The binder, an antibody Fv, covered a helix and the neighbouring strands of a DUF2922 domain-containing protein from Mahella. All structures and binding outcomes here were computed, and none was tested by experiment.

Target sequence: MENVLELLFENAAGRAFRITLNDPKPDLTPAQIQSAMALVLSNDIFDLEAGPYTISGANIITTDTTPIELA

Starting heavy and light chains, each numbered sequentially: VH: EVQLLESGPGLVKPSQTLSLTCTVSGGSISSGRYVWSWIRQHPGKGLEWIGYIYYDGTTNYNPSLKSRVAMSVDTSKNQFSLTLSSVTAADTAVYYCARGKLFTLYLDIWGQGTLVTVSS VL: DIQMTQSPSSLSASVGDRVTIACRASQSIVNLLNWYQQKPGKAPKLLIYAASFLQSGVPSRFSGSGSGTDFTLTISSVRPEDFATYFCQQALLDGITFGQGTKVDIK

Backbone model:
Amino acid sequence: MENVLELLFENAAGRAFRITLNDPKPDLTPAQIQSAMALVLSNDIFDLEAGPYTISGANIITTDTTPIELA
Amino acid sequence: EVQLLESGPGLVKPSQTLSLTCTVSGGSISSGRYVWSWIRQHPGKGLEWIGYIYYDGTTNYNPSLKSRVAMSVDTSKNQFSLTLSSVTAADTAVYYCARGKLFTLYLDIWGQGTLVTVSS
Amino acid sequence: DIQMTQSPSSLSASVGDRVTIACRASQSIVNLLNWYQQKPGKAPKLLIYAASFLQSGVPSRFSGSGSGTDFTLTISSVRPEDFATYFCQQALLDGITFGQGTKVDIK
């Protein structure tokens, strides 16, 4: 089982940007997730030519992979 | 079109509990993309946030009111509610319910507001 | 707790004037700052979110700018329907706070 935290950002033109983080703490709150996204915004990692970005959302993506044993 | 409407008694006696309900129509309160807020406005003053609730019952309250505030959600009735205990005349205000987008907290849909007067 | 301070508390303007309202946060809120318009007897209405993003249906004469602690709402050419009270709001999930409001009156 794998868990990924997906942080979503967008600019005024609707261009999307996302950051994924593996193995997030299982007890993350929405406020803690927002704080992480605010930190990303404050570190100015976005393409400035595309204009300013803001938070558009966040997801927890859970993947469970079951191997199939051959014959 | 999503609409919010506050309901409850307009007059409450001091020391009693103020109870309000916000009914959501045209959309679902169970959406994971929104929080549901209460805000009040004292006569001649600005806006004061009371708290918000997420559809799973998770709450966050204004620290200055936290000891007296409780909020709840009833997904079967598409409603969320506020109680404020031990009221005084200082709690007289127009009370608004509002929808906020989770993570960005802009309040894009507001109820019309209901005046609650605390008086003997 | 993040305090939001608006200035001025009130102003008078003539139709066609440029109106500028300032909002200052007691600590950095990045761009998590929203602006609302409120007319007498009505609920507030969202104008701008995330400091500079114009809400759908809001006239283009409204604009917002700023980041960190200092934010500005501008009405480029004020209209009769713009005479109202304006509030800024910081949008951190730890707790919402509003500025005290700025009343814009017709001269």

At the outset, heavy F103 lay between the target's helix (P30, I33, Q34, M37) and strand (G57, A58), with heavy T104 against target I55. Light V30, L32 and L93 lined the helix, while light A50 and F53 met target T54. Each step was compared with the reference, the best design up to that point.

## Step 1: Four light-chain positions

With light V30Y, L32D, L93T and D94S, predicted binding was far weaker. No reliable pose emerged. V30, L32 and L93 had all rested against the target, and a charged aspartate at 32 may have been costly beside target I55, though the mutations cannot be judged separately.

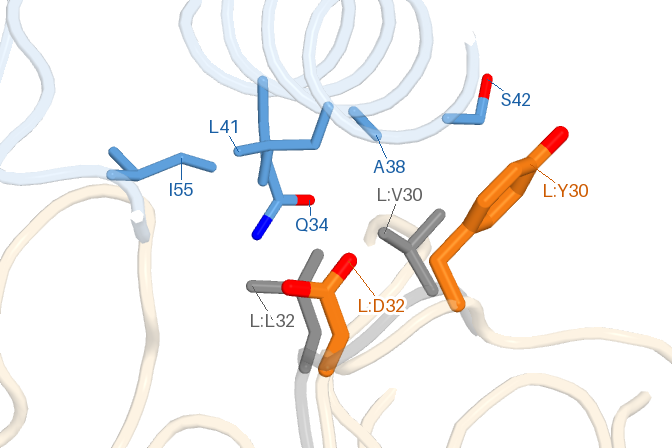
Light V30Y and L32D overlaid on the earlier pose near target Q34, A38, L41 and I55, with old side chains gray, new ones orange and target residues blue. Here and below, any dashes link polar atoms that lie close in one sampled model; a bond that most other predictions lack is treated as absent in the text.

## Step 2: Light 30

Light V30W left predicted binding essentially unchanged. Valine had touched target A38 and L41, whereas tryptophan touched only A38. The site apparently had room for a large ring without rewarding it here, and the reference kept valine.

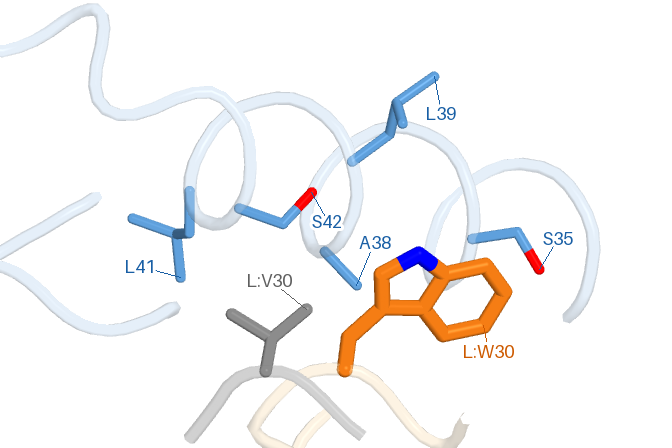
Light V30W beside target S35, A38, L39 and L41.

## Step 3: Light 93

Light L93M improved the modelled interface and entered the reference. Like leucine, methionine lay against target P30, A31 and Q34 and made a backbone hydrogen bond to Q34. The unchanged contacts do not explain the gain, although a flexible, unbranched side chain may have fitted the helix more closely.

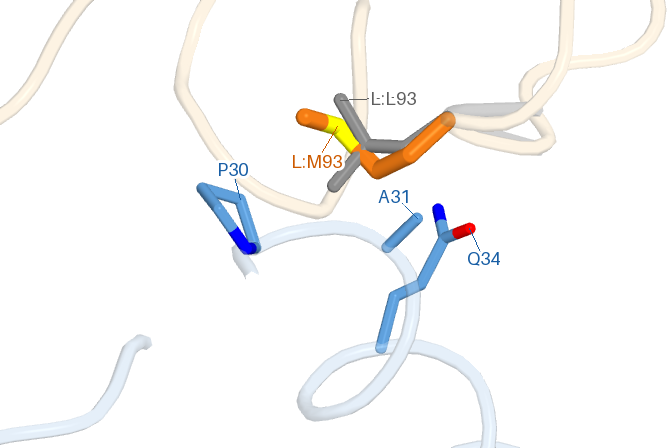
Light L93M against target P30, A31 and Q34.

## Step 4: Light 30 and 92

The variant with light V30I and L92T was a poorer predicted binder. Position 30 exchanged its contact with target L41 for S35, A38 and L39, while position 92 only grazed Q34 before and after. Reaching more of the helix was not enough, and the pair was dropped.

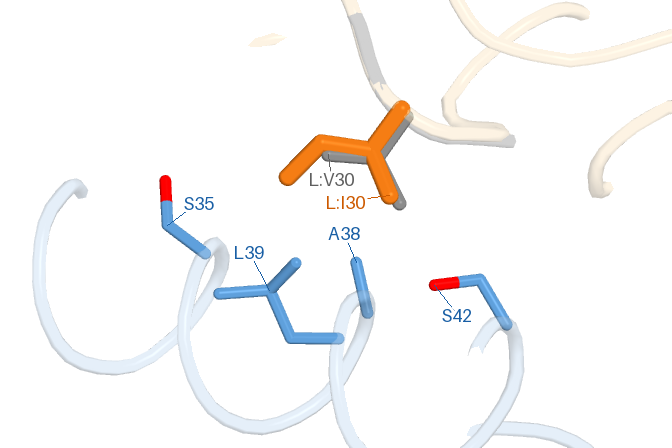
Light V30I near target S35, A38 and L39, with the old binder overlaid on the new pose.

## Step 5: Light 32 and 53

Light L32K with F53Y was predicted to be highly damaging. The variant could not be placed with confidence. Leucine had rested on target Q34, and phenylalanine on N11, A12 and T54. Introducing a charge at 32 was chemically more drastic than adding a hydroxyl at 53, making lysine the likelier, though unproven, cause.

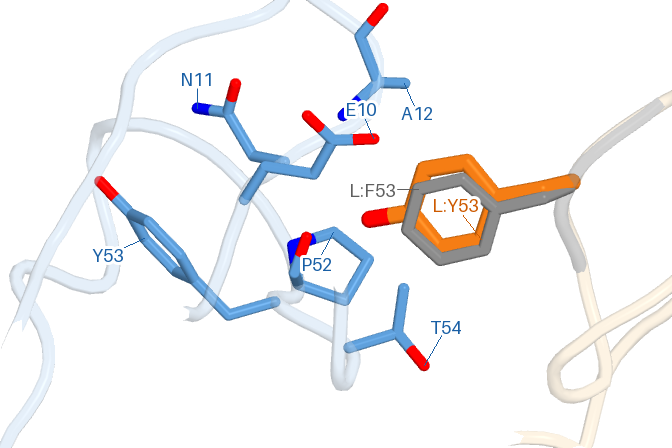
Light F53Y overlaid on the earlier pose near target N11, A12 and T54.

## Step 6: Heavy 54 and light 30, 50 and 53

Heavy Y54L with light V30W, A50Q and F53R was predicted to bind more tightly, and all four were carried forward. Q50 kept alanine's contact with target T54, reached I55 and hydrogen-bonded to its backbone. R53 preserved phenylalanine's contacts and added a hydrogen bond to T54. Long polar side chains plausibly suited this strand because they could both lie along it and bond to it.

Light W30 met target S35, A38 and L39 in place of L41, and heavy K101 gained a hydrogen bond to the target S56 backbone. Heavy 54 had no lasting contact in either form. The gain belonged to the set as a whole.

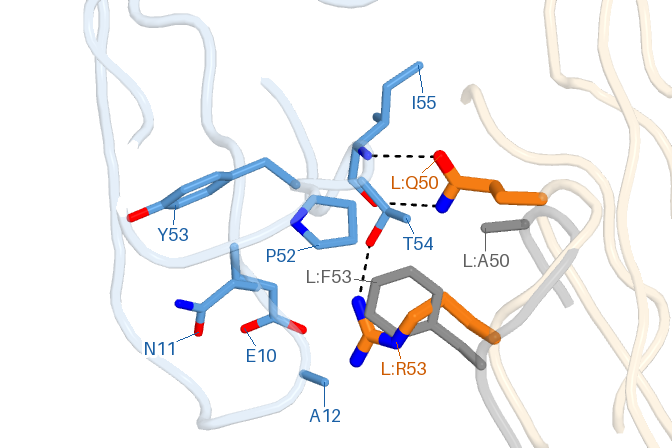
Light F53R and A50Q alongside target N11, A12, T54 and I55.

## Step 7: Heavy 103 and light 94

After heavy F103I and light D94K, the modelled interface deteriorated sharply. No dependable pose remained. F103 had spanned the target's helix and strand, while D94 had merely brushed A31. A smaller, branched isoleucine probably could not replace the ring, though the charge reversal may also have mattered.

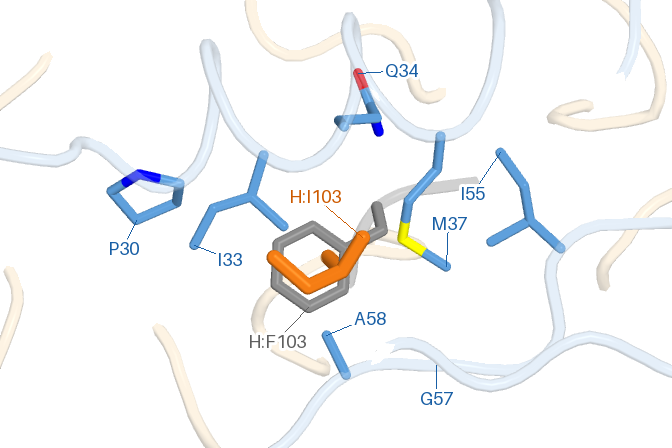
Heavy F103I among target P30, I33, Q34, M37, G57 and A58.

## Step 8: Heavy 104

Heavy T104L weakened predicted binding and was discarded. Leucine still touched target I55, but light Q50 no longer packed there, light W30 left S35, and heavy K101 lost its bond to S56. The extra bulk may have nudged neighbouring loops out of position.

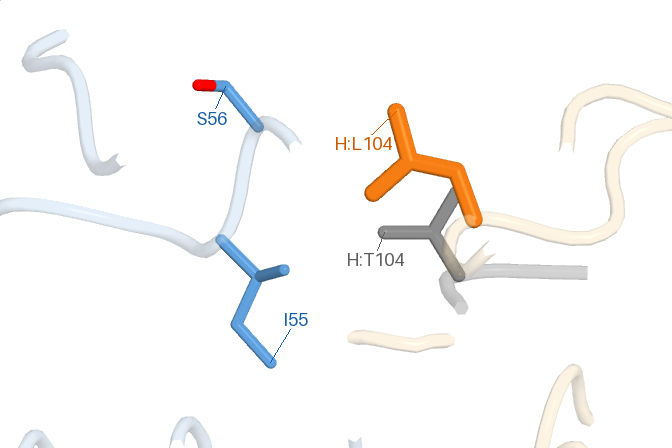
Heavy T104L beside target I55 and S56.

## Step 9: Heavy 106 and light 31

Heavy Y106D with light N31I was predicted to be advantageous, and this variant became the reference. Asparagine had by then only skimmed target T54, whereas isoleucine lay against both T54 and L41, a nonpolar link between strand and helix. That probably helped, although it was not tested alone. Heavy 106 made no persistent contact before or after, and the bond from heavy K101 to target S56 disappeared.

In this reference, light R53 also formed a salt bridge with target E10, and heavy R33 hydrogen-bonded to N59.

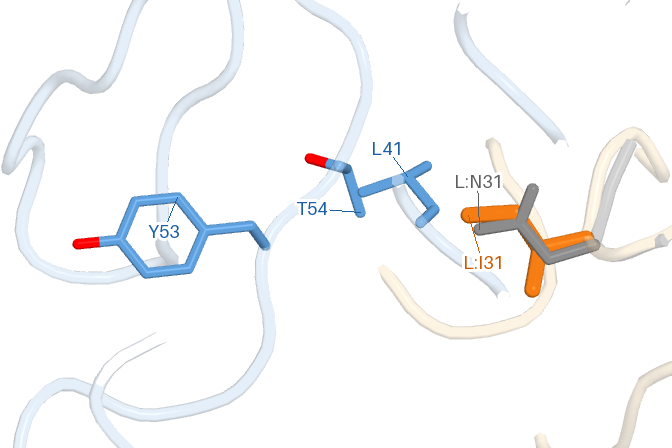
Light N31I near target L41, Y53 and T54.

## Step 10: Heavy 103 and 104, light 32 and 53

Heavy F103W and T104Q with light L32Q and R53P gave a much poorer predicted binder. W103 retained most of phenylalanine's contacts but no longer packed against target Q34, and Q32 only grazed that residue. Q104 traded packing on I55 for hydrogen bonds to the I55 and S56 backbone. Proline, uncharged and unable to donate a hydrogen bond, lost arginine's bonds to E10 and T54. The new bonds apparently did not offset these losses.

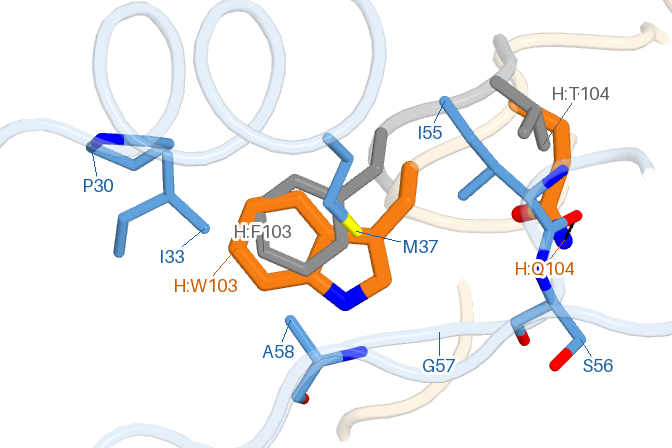
Heavy F103W and T104Q among target I33, M37, I55, S56 and A58.

## Step 11: Light 31, 53, 91 and 92

Predicted binding was weaker with light I31L, R53Y, A91G and L92M. L31 lost isoleucine's packing on target L41 and T54, suggesting that shape mattered as well as hydrophobicity. Light Y53 bonded to the target P52 backbone but gave up the bonds to E10 and T54. G91 preserved the backbone bond to Q34, and position 92 stayed peripheral. Light W30 and Q50 also lost some packing.

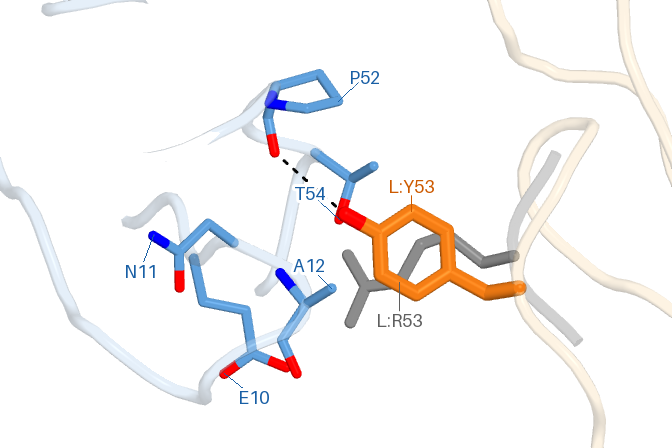
Light R53Y near target E10, A12, P52 and T54.

## Step 12: Light 32 and 91

The variant carrying light L32S and A91L was predicted to bind far more weakly. It found no convincing pose. Both original residues had engaged target Q34, L32 by packing and A91 through a backbone hydrogen bond. Serine may have left a gap, or the larger leucine may have crowded the site.

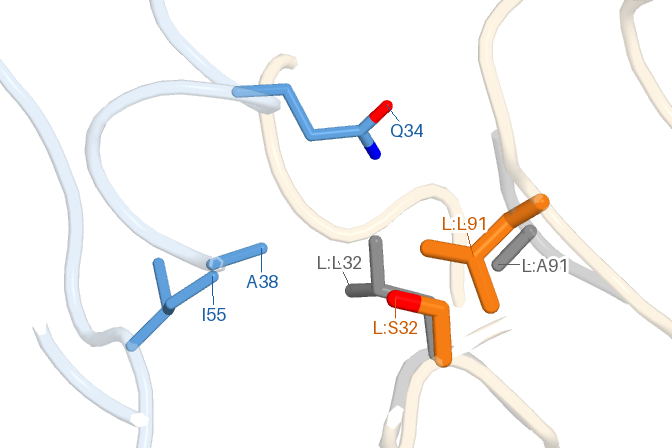
Light L32S and A91L overlaid on the earlier pose near target Q34, A38 and I55.

## Step 13: Heavy 33 and light 31, 32 and 53

Heavy R33N with light I31M, L32A and R53Y made the modelled interface deteriorate markedly. Each position lost something: N33 the hydrogen bond to target N59, M31 the contact with L41, A32 the packing on Q34, and light Y53 the bonds to E10 and T54. Light W30 left S35 for Q34, L41 and I55, perhaps occupying space vacated by leucine, without rescuing the variant.

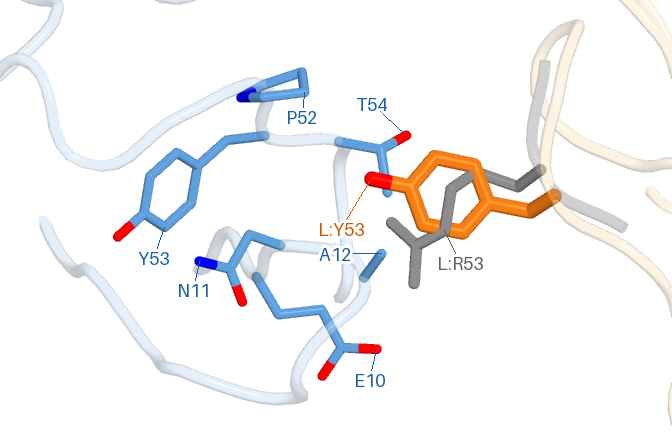
Light R53Y beside target E10, A12 and T54.

## Step 14: Light 50

The reversion light Q50A was predicted to be damaging. Alanine scarcely reached target T54 and lost glutamine's packing and hydrogen bond at I55. Light I31 also left T54, and light R53 exchanged its bonds to E10 and T54 for one to the P52 backbone. This single mutation isolated the value of Q50, which seemed both to hold the strand and to position its neighbours.

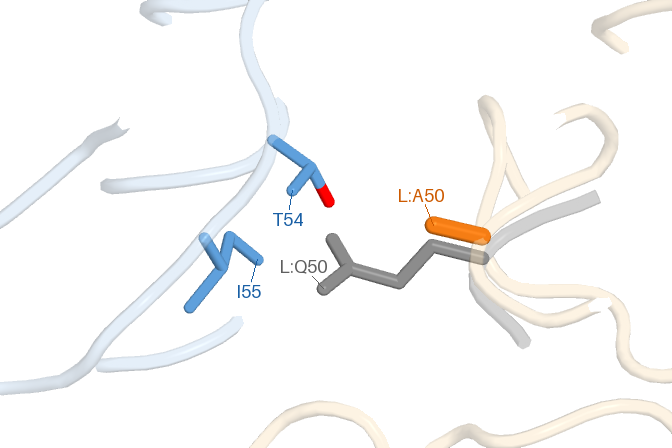
Light Q50A beside target T54 and I55.

## Step 15: Heavy 102 and light 32, 91 and 92

With heavy L102D and light L32A, A91I and L92W, predicted binding was much weaker. The model offered no trustworthy pose. Heavy L102 and light L92 had been marginal contacts with target P30 and Q34, respectively. As in step 12, shrinking light 32 while enlarging 91 may have disrupted the fit around Q34, but the other mutations could have contributed.

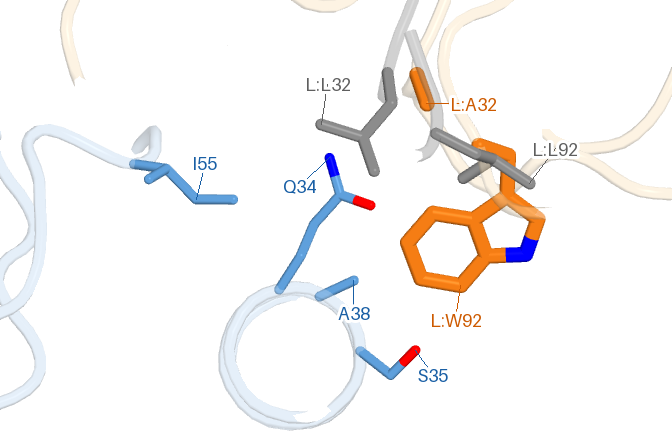
Light L92W and L32A overlaid on the earlier pose near target Q34, S35, A38 and I55.

## What the predictions favored

The best design came from step 9 and carried heavy Y54L and Y106D with light V30W, N31I, A50Q, F53R and L93M. It was a far better predicted binder than the start, with a moderately confident interface.

Final sequences: VH: EVQLLESGPGLVKPSQTLSLTCTVSGGSISSGRYVWSWIRQHPGKGLEWIGYILYDGTTNYNPSLKSRVAMSVDTSKNQFSLTLSSVTAADTAVYYCARGKLFTLDLDIWGQGTLVTVSS VL: DIQMTQSPSSLSASVGDRVTIACRASQSIWILLNWYQQKPGKAPKLLIYQASRLQSGVPSRFSGSGSGTDFTLTISSVRPEDFATYFCQQALMDGITFGQGTKVDIK

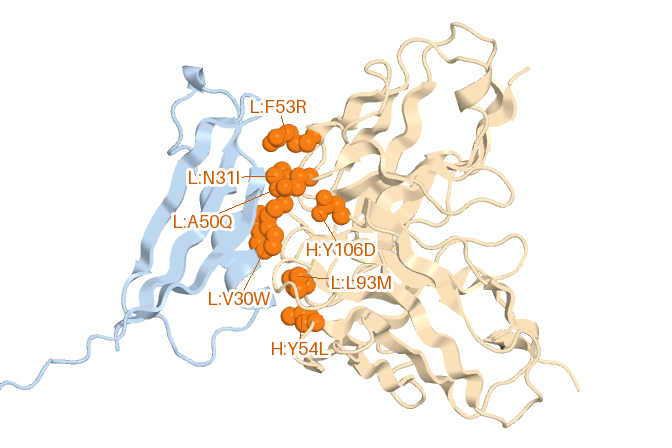
The final complex, with the target pale blue, the binder pale orange and side chains differing from the start as orange spheres.

Against the target's helix, the predictions favored nonpolar side chains: an aromatic ring at heavy 103, methionine at light 93, leucine at light 32 and isoleucine at light 31. Target Q34 was the hub, hydrogen-bonded through the backbone by heavy F103 and light A91 and M93. Light 30 accepted valine or tryptophan.

Along the strands, they favored long polar side chains: glutamine at light 50 for the target I55 backbone, and arginine at light 53 for E10 and T54. Heavy R33 supplied a further bond to N59.

The changes to avoid were shortening light Q50 and enlarging heavy T104, each damaging alone in the predictions. Replacing light L32 always accompanied a large predicted loss. Variants that replaced heavy F103 or light R53, or enlarged light A91, also fared poorly, although all of these changes came with other mutations.